# Fitting a nanobody to the charged face of bovine interleukin-2

This site on bovine interleukin-2 posed a problem of mixed chemistry. Its helices set glutamates and lysines among exposed leucines, while neighbouring loops presented aromatic rings. A binder had to cover greasy surface without stripping water from charges and leaving them unpaired.

Target sequence: APTSSSTGNTMKEVKSLLLDLQLLLEKVKNPENLKLSRMHTFDFYVPKVNATELKHLKCLLEELKLLEEVLNLAPSKNLNPREIKDSMDNIKRIVLELQGSETRFTCEYDDATVNAVEFLNKWITFCQSIYSTMT

Starting nanobody (VHH): QGQLVESGGGLVQPGGSLRLSCADAGSISSTRYEAWYRQAPGKERELVARIHIKGGAQYADFVKGRFTISRDNAKSTLYLQMNSLKPEDTAMYYCARFAFEDSDWDAYWGQGTRVTVSA

Predicted structure:
């Protein structure tokens, strides 16, 4: 486990990531984004995650480019391509900070895939679980 | 890495077939995904198909089994076999490569090849 000051920064970053994912989920679920059928046409791989460990966040990064492209299929006034890119960049920055120097982890994915809404919910739940272990 | 170059587009009647190719001379060891996108005039670019480094291929719902994405590693070439083409498939088709290296990822895009499906 991280030291107390490292734990505090880690908790802030996990919370920030959670909030970013929740914002994206709300945009994807918004009925005014009438391209929802296109958001549901591509499926995402989700990792086999048996333990709540920060290293698994790498697997989010590996699917993040697809998420960016799927979100661009349904732009709105409140989530345009620039805002989508900024959100993706921010998520990448946070995950890289949380991972630290360990980069040898290889993601294992389920054979089954999920849509964008399920993908975001899976990672939100994962972040919530990590956050709860730190409190 | 090098430039991705698409080819194989053209004019075809409804129900016809085309095979798109995307060639690259560079190394691809850090590639996680390769994909085909399309953009019709006046519309946003949309993902058509992707092939995952772990082996799976995925397709947009509108494909409905008509297209097949594949890769020939010996030729360093990504393909999109397009069968049963419809007028709504008319678009510029782009290949893309997504690489994750040095804790970062890059996207590489081709210039596109035009597909026109007209009666």
């Amino acid at each position: 486990a991280p030291t107390s000051s490292s734990t505090g920064n880690t908790m802030k970053e996990v919370k920030s990531l959670l909030l970013d994912l929740q914002l994206l989920l709300e945009k994807v679920k918004n009925p005014e984004n009438l391209k929802l059928s296109r958001m549901h046409t591509f499926d995402f791989y989700v990792p086999k995650v048996n333990a709540t460990e920060l290293k698994h966040l790498k697997c989010l990064l590996e699917e993040l480019k697809l998420l960016e492209e799927v979100l661009n299929l349904a732009p709105s006034k409140n989530l345009n391509p620039r805002e989508i890119k900024d959100s993706m960049d921010n998520i990448k920055r946070i995950v890289l900070e949380l991972q630290g120097s360990e980069t040898r982890f290889t993601c294992e994915y389920d054979d089954a895939t999920v849509n964008a809404v399920e993908f975001l919910n899976k990672w939100i739940t994962f972040c919530q679980s990590i956050y709860s272990t730190m409190t | 890495q090098g430039q991705l170059v698409e080819s194989g587009g053209g004019l075809v009647q409804p129900g016809g077939s085309l095979r798109l190719s995307c060639a690259d001379a560079g190394s691809i060891s850090s590639t996680r995904y390769e994909a085909w996108y399309r953009q019709a005039p006046g519309k946003e670019r949309e993902l058509v198909a992707r092939i995952h480094i772990k082996g799976g291929a995925q397709y947009a719902d509108f494909v409905k089994g008509r297209f097949t994405i594949s890769r020939d590693n010996a030729k360093s070439t990504l393909y999109l076999q397009m069968n049963s083409l419809k007028p709504e498939d008319t678009a510029m088709y782009y290949c893309a490569r997504f690489a994750f290296e040095d804790s970062d990822w890059d996207a590489y895009w081709g210039q596109g090849t035009r597909v026109t499906v007209s009666a």

All structures and binding effects here were predicted by computation, not measured. Numbering is sequential along each chain, not an antibody scheme, and residues belong to the binder unless marked as the target's. Each variant was built on and compared with the parent, the best design up to that point.

## 1. Gln58Asp and Ser103Asn

Gln58 in CDR2 hydrogen-bonded to the backbone of target Asp43, and Ser103 in CDR3 rested on target Leu96. Following both replacements, the modelled complex showed essentially unchanged binding.

Asp58 kept the bond and reached target Phe42, but put a negative charge beside target Asp43. Asn103 added target Leu61, while Arg50 and His52 lost their bonds to target Glu63. Gains and losses may have cancelled, and the parent stayed.

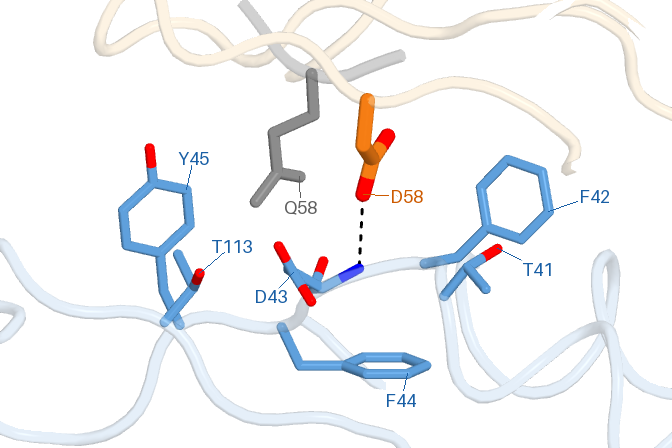
Gln58Asp near target Phe42 and Asp43, with the old side chain gray, the new one orange and target residues blue. Here and below, any dashes link polar atoms that lie close in one sampled model; the description keeps to bonds found in a majority of the models.

## 2. Lys54Leu and Gln58Asn

In CDR2, Lys54 lay against target Tyr109, and Gln58 against target Asp43. Predicted binding after these replacements was, tentatively, reduced. No reliable pose emerged to explain why, and neither was kept.

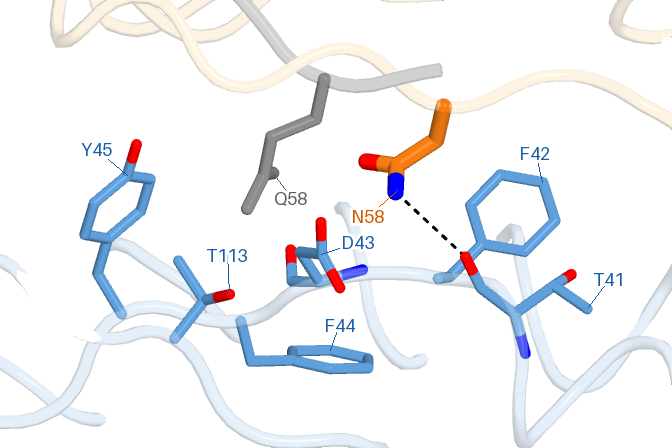
Gln58Asn near target Phe42, Asp43 and Tyr45.

## 3. Gln58Asn and Ser103Asn

These replacements shortened the amide touching target Asp43 and enlarged the side chain on target Leu96. With both applied, contact with the target was expected to persist about unchanged.

Asn58 hydrogen-bonded to target Asp43, and Asn103 to the backbone of target Gly100 and Ser101, while framework Ala60 left target Phe42. The extra hydrogen bonds brought no net benefit, perhaps because they merely replaced bonds to water. The parent stood.

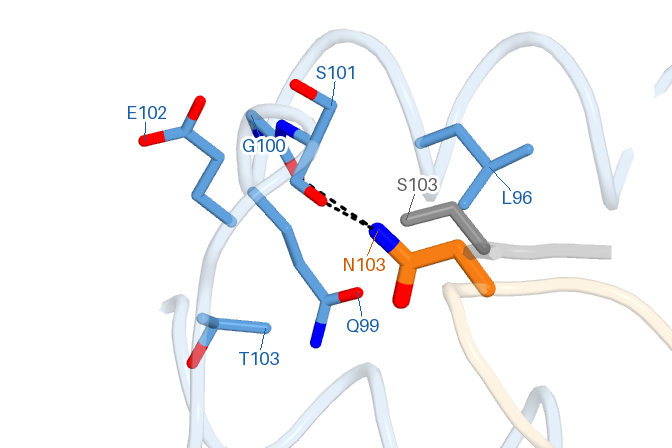
Ser103Asn near target Leu96, Gly100 and Ser101.

## 4. Ile53Lys, Lys54Arg, Gln58Asn and Asp104Ile

Ile53 had no steady contact, Lys54 touched target Tyr109, Gln58 met target Asp43, and Asp104 in CDR3 formed a salt bridge with target Lys92. The prediction marked this as probably a worse binder, and it was dropped. Its pose was uncertain, although removing the charge paired with target Lys92 was a plausible cost.

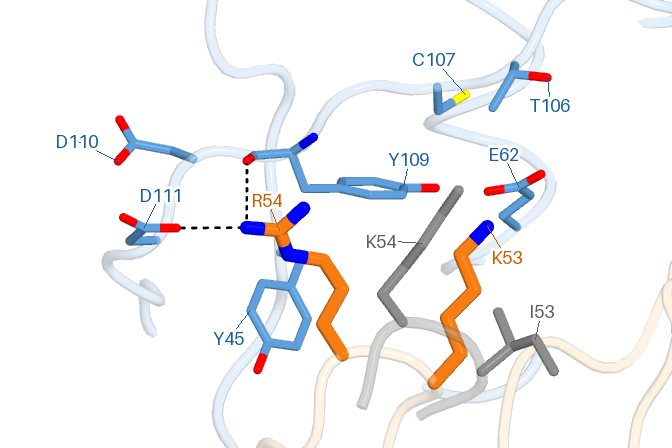
Lys54Arg and Ile53Lys near target Tyr45, Glu62 and Tyr109.

## 5. Phe100Leu and Ala107Ser

In CDR3, Phe100 leaned on target Leu61, while Ala107 had no steady partner. The computed interface was likely equal to that of the parent, which was retained. Leucine may have preserved enough hydrophobic bulk, but there was no dependable structure to check.

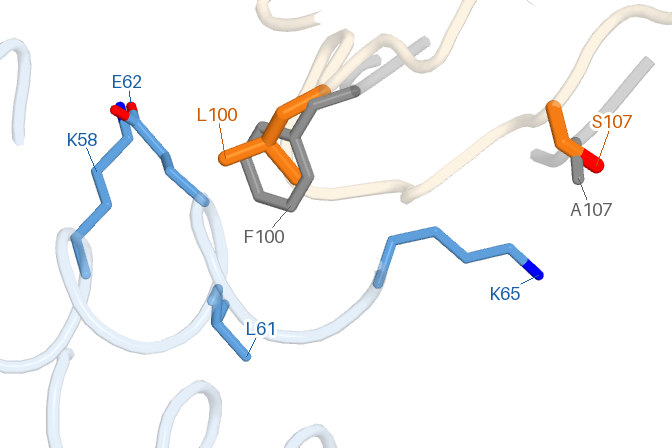
Phe100Leu and Ala107Ser with target Leu61, Glu62 and Lys65.

## 6. Tyr33His, Arg50Lys, His52Val and Gln58Leu

Tyr33 in CDR1 grazed target Glu62. In CDR2, Arg50 and His52 both bonded to target Glu63, His52 also touched target Tyr45 and Tyr109, and Gln58 held target Asp43. Following the replacements, the modelled complex showed impaired binding, and the variant was discarded.

Its placement was unresolved. Valine and leucine side chains cannot hydrogen-bond, so lost polar pairing may have contributed.

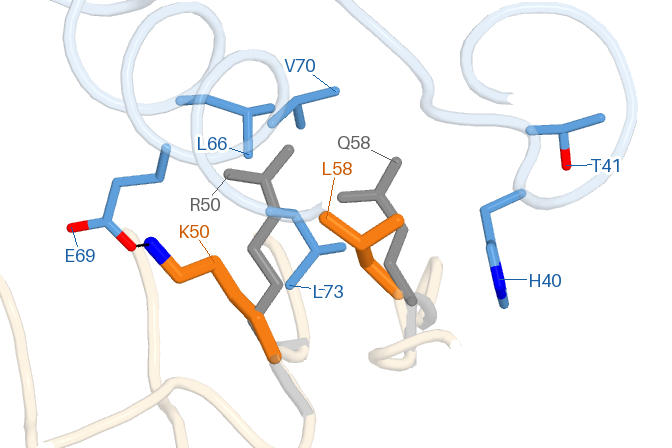
Gln58Leu and Arg50Lys, with the parent laid onto the new pose, near target His40, Leu66 and Glu69.

## 7. Arg32Ile, Lys54Leu, Phe98Arg and Asp104Glu

Arg32 in CDR1 paired with target Glu62 but sat near the like charge of target Lys58. Lys54 touched target Tyr109, Phe98 in CDR3 lay on target Lys65, and Asp104 paired with target Lys92. Predicted binding after the replacements was, tentatively, improved, and this variant became the parent.

Ile32 packed against target Glu62 and Leu54 against target Tyr109, while Glu104 preserved the salt bridge. Arg98 still covered target Lys65 and added a salt bridge to target Glu69, which also gained a hydrogen bond from Tyr33. Relieved repulsion and the new charge pair could both have helped, but no replacement was tested alone.

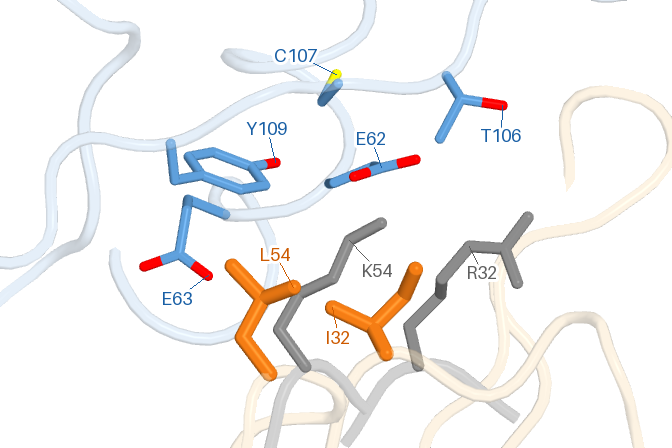
Lys54Leu and Arg32Ile near target Glu62, Glu63 and Tyr109.

## 8. Arg98Phe, Ala99Asp, Phe100Leu and Ser103Asn

Along CDR3, Arg98 engaged target Lys65 and Glu69, Ala99 had no steady contact, Phe100 touched target Leu61, and Ser103 met target Lys92 and Leu96. With the replacements applied, binding was expected to remain about the same, so the parent stayed.

Phe98 gave up the salt bridge, Leu100 touched target Leu61 and Glu62, Asn103 kept serine's contacts, and Asp99 found no partner. The Arg98 bridge therefore seemed dispensable, at least in this combination.

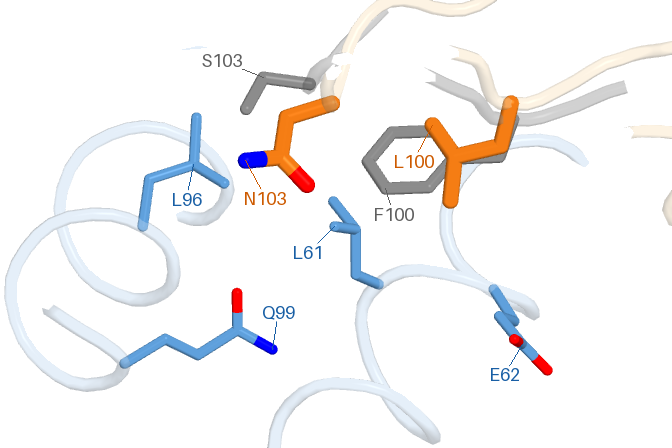
Ser103Asn and Phe100Leu near target Leu61, Glu62 and Leu96.

## 9. Ile32Arg and Gln58His

Ile32 rested on target Glu62, and Gln58 bonded to the backbone of target Asp43. The prediction made this probably a far worse binder, and it was set aside. No trustworthy pose was found. Arginine may have renewed the repulsion with target Lys58, or the histidine ring may have suited the target loop poorly.

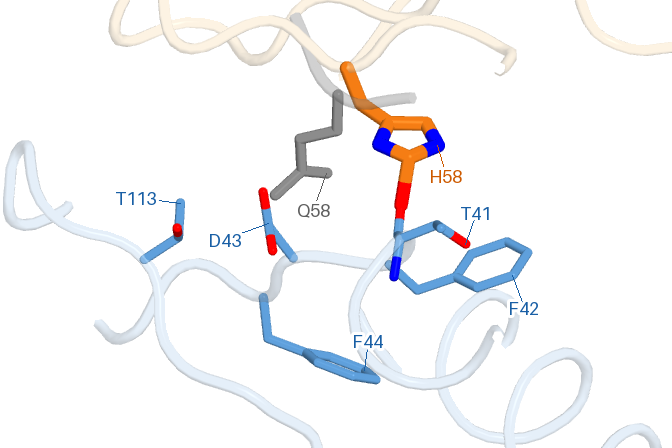
Gln58His near target Phe42, Asp43 and Phe44.

## 10. His52Lys and Tyr59Phe

His52 lay against target Tyr45 and Tyr109 and hydrogen-bonded to target Glu63. Tyr59, also in CDR2, only brushed target Thr41 and Phe42. The computed interface was likely better than the parent's, and both replacements were carried forward.

Lys52 kept both tyrosine contacts and formed salt bridges with target Glu62 and Glu63. Lysine can lay its hydrocarbon stem along rings while offering its charged tip to acids. That seemed the likelier source of the gain, since Phe59 remained peripheral, but the two were not separated.

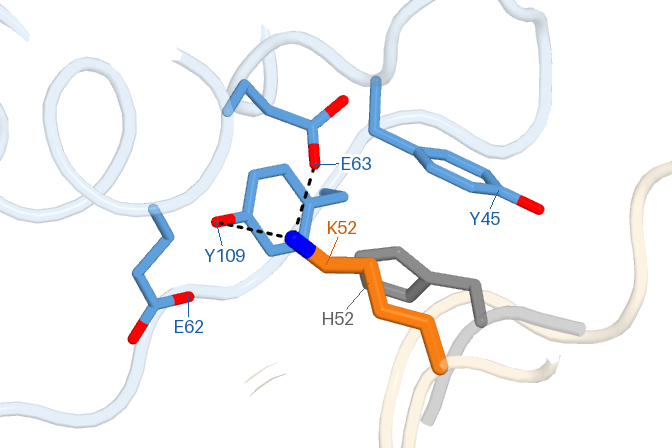
His52Lys among target Tyr45, Glu62, Glu63 and Tyr109.

## 11. Lys52His, Gln58Asn, Ser103Asn and Ala107Ser

Lys52 bridged target Glu62 and Glu63, and Gln58 contacted target Phe42, Asp43 and Tyr45. The Ser103 backbone bonded to target Lys92, while Ala107 had no steady contact. Following the replacements, the modelled complex showed severely impaired binding, so the parent stood. The geometry was uncertain, but a mostly neutral histidine would be a poor substitute in lysine's salt bridges.

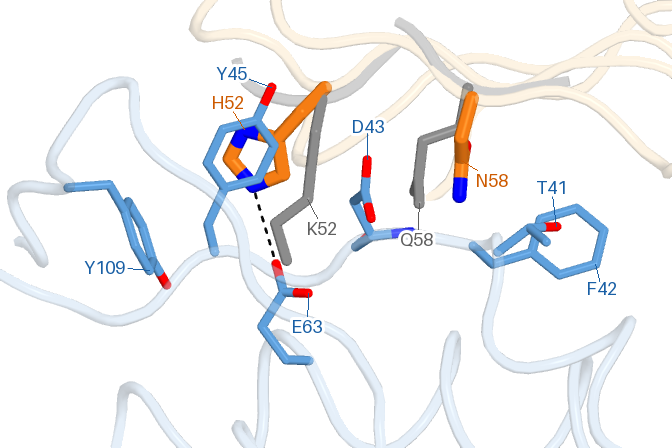
Lys52His and Gln58Asn, with the parent laid onto the new pose, near target Asp43, Tyr45 and Glu63.

## 12. Ile32Arg, Lys52His, Leu54Arg and Asp106Tyr

Ile32 and Lys52 both met target Glu62, Leu54 now only skimmed target Thr106 and Cys107, and Asp106 in CDR3 lacked a steady partner. Predicted binding after the replacements was, tentatively, much reduced, and none was kept. No pose was reliable, though Arg32 and His52 had each been restored in an earlier steep decline.

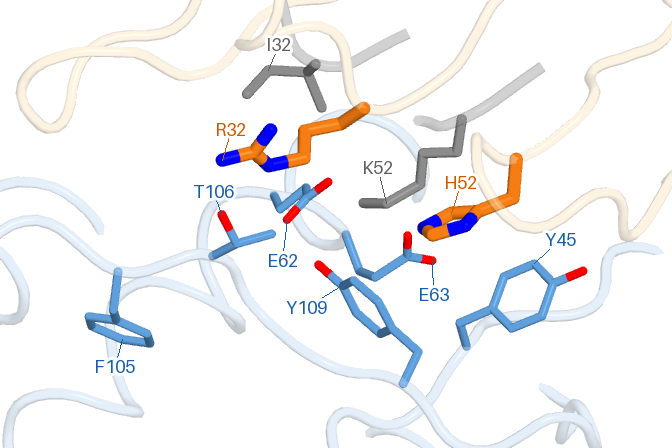
Lys52His and Ile32Arg near target Glu62, Glu63 and Tyr109.

## 13. Gly56Ser and Gln58Asn

Gly56 in CDR2 scarcely reached target Tyr45, while Gln58 covered target Phe42 and Tyr45 and bonded to target Asp43. With both replacements applied, contact with the target was expected to weaken, and the parent remained.

Ser56 gained hydrogen bonds to target Tyr45 and Asp111, but Asn58 left the tyrosine. Farther away, Phe100 lost target Leu96, Glu104 its salt bridge to target Lys92, and framework Tyr37 its packing on target Glu69. Local gains may have come at the expense of CDR3's fit.

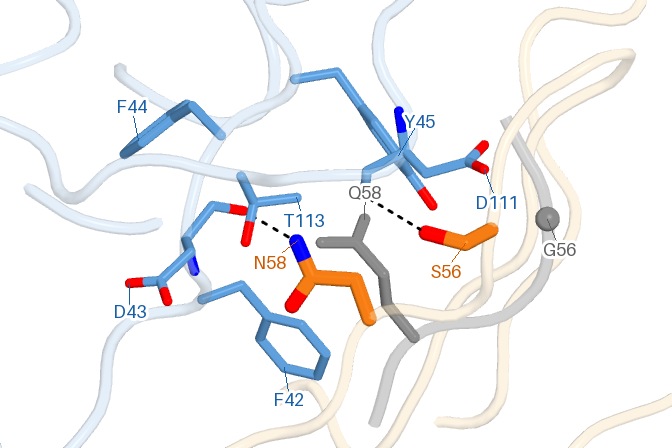
Gln58Asn and Gly56Ser near target Asp43, Tyr45 and Asp111.

## 14. Ala57Phe, Arg98Tyr, Phe100Thr and Trp105Gln

Ala57 in CDR2 grazed target Tyr45, and Arg98 paired with target Glu69. In CDR3, Phe100 covered target Leu61, Lys92 and Leu96, and Trp105 covered target Leu61 and Lys65. This was predicted to be probably a far worse binder and was dropped. It could not be placed reliably, but exchanging two large rings for smaller polar groups plausibly removed hydrophobic packing.

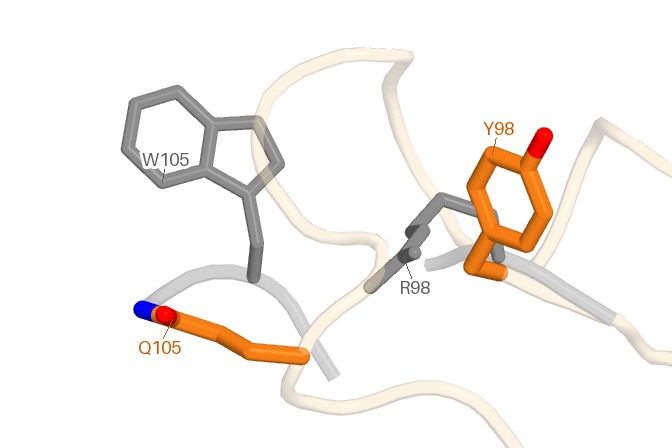
Trp105Gln and Arg98Tyr, with the parent laid onto the new pose and no target residue close enough to draw.

## 15. Lys52His, Leu54Lys, Phe59Tyr and Glu104Ser

Lys52 paired with target Glu62 and Glu63, and Glu104 with target Lys92, while Leu54 and Phe59 made only glancing contacts. The computed interface was likely far worse than that of the parent, which was kept. Removing charge partners from two loops at once was a possible cause, with no firm pose to confirm it.

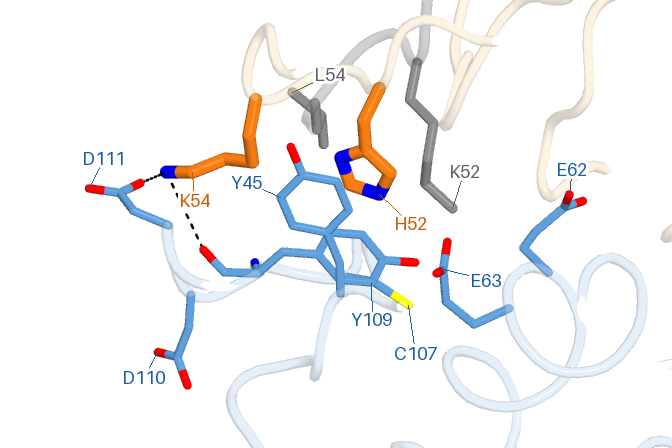
Lys52His and Leu54Lys near target Glu62, Glu63 and Tyr109.

## 16. Tyr33Gln and Trp105Gln

Tyr33 lightly touched target Glu69, whereas Trp105 lay across target Leu61 and Lys65. Following both replacements, the modelled complex showed greatly impaired binding, and neither was retained. The new contacts were unresolved. Tryptophan's broader contact made its loss the stronger suspect, although Tyr33 could also have mattered.

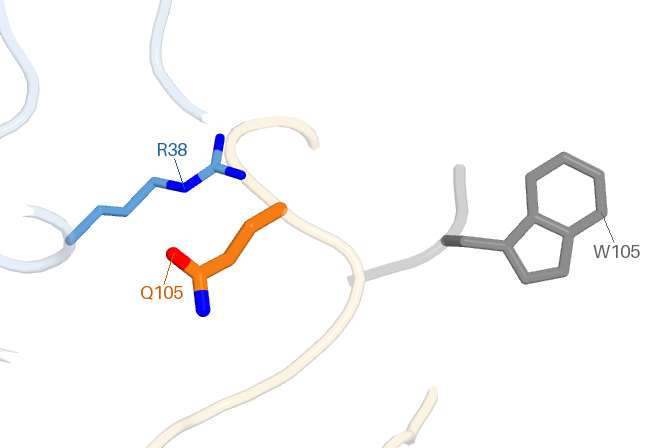
Trp105Gln, with the parent laid onto the new pose, near target Arg38.

## 17. Arg50His and Lys52Ile

Arg50 and Lys52 both formed salt bridges with target Glu63, and Lys52 also engaged target Glu62, Tyr45 and Tyr109. Predicted binding after the replacements was, tentatively, sharply reduced, leaving the parent in place. No convincing pose emerged, but the target's acidic pair had presumably lost both positive partners.

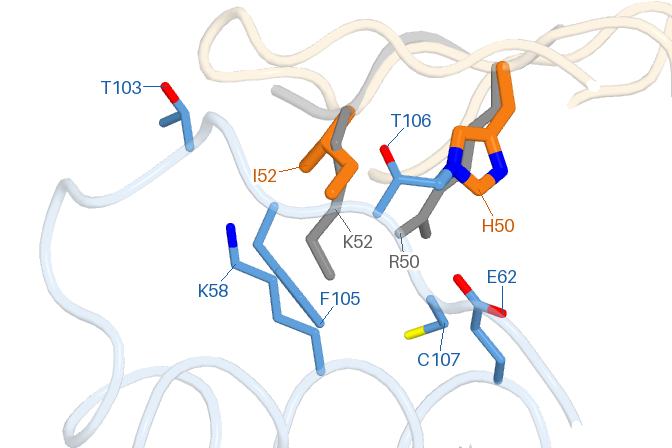
Lys52Ile and Arg50His, with the parent laid onto the new pose, near target Lys58, Glu62 and Phe105.

## 18. Ile53Lys, Gly56Ser, Gln58Asn and Ser103Asn

Ile53 had no steady contact, Gly56 brushed target Tyr45, Gln58 met target Phe42, Asp43 and Tyr45, and the Ser103 backbone bonded to target Lys92. With the replacements applied, contact with the target was expected to strengthen, and all were adopted.

Ser56 packed against target Tyr45, Asn58 preserved glutamine's contacts, and Asn103 added target Leu96. Arg50 gained packing on target Phe42 and Tyr45, and the Ala57 backbone bonded to that tyrosine. Variant 13 had lacked only Lys53 and Asn103, so one or both turned a predicted loss into a gain. Asn103 may have steadied CDR3, while Lys53, without a steady partner, could have acted indirectly.

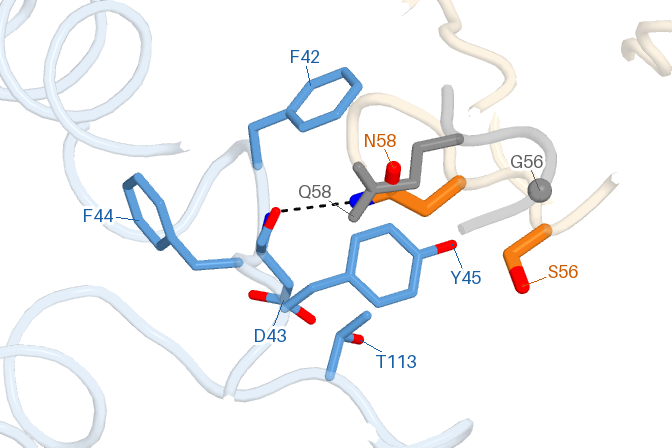
Gln58Asn and Gly56Ser near target Phe42, Asp43 and Tyr45.

## What this target wanted from a binder

Variant 18 was the best design overall, predicted to bind far better than the start, with moderate confidence in its modelled interface. It carried Arg32Ile, His52Lys, Ile53Lys, Lys54Leu, Gly56Ser, Gln58Asn, Tyr59Phe, Phe98Arg, Ser103Asn and Asp104Glu.

Final sequence: QGQLVESGGGLVQPGGSLRLSCADAGSISSTIYEAWYRQAPGKERELVARIKKLGSANFADFVKGRFTISRDNAKSTLYLQMNSLKPEDTAMYYCARRAFEDNEWDAYWGQGTRVTVSA

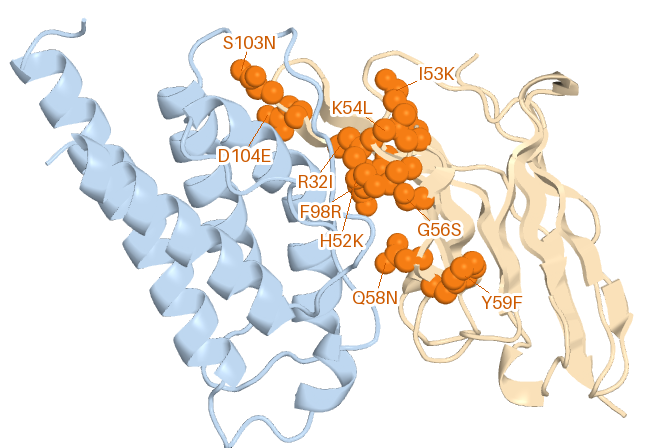
The final complex, with the target pale blue, the binder pale orange and side chains that differ from the start as orange spheres.

Because replacements always came in groups, the preferences at single positions remained inferences. The predictions favored long, positive side chains at binder positions 50 and 52, pairing with target Glu63 while lying against the target's aromatic rings. They also favored an acid at 104 opposite target Lys92, and uncharged isoleucine at 32. Arg98 complemented target Glu69 but appeared replaceable.

For packing, they favored tryptophan at 105 and a hydrophobic residue at 100, where leucine seemed tolerated, over the patch around target Leu61. Framework Leu47 and Ala60 covered target Phe42, beside an amide at 58 that held the backbone of target Asp43. Ser56 and Asn58 came out ahead only together with Lys53 and Asn103.

The predictions disfavored combinations that removed Lys52, replaced Arg50, restored Arg32, neutralized position 104 or exchanged Trp105 for glutamine. They also gave little reason to add hydrogen bonds in one loop at the cost of packing and charge pairing in another.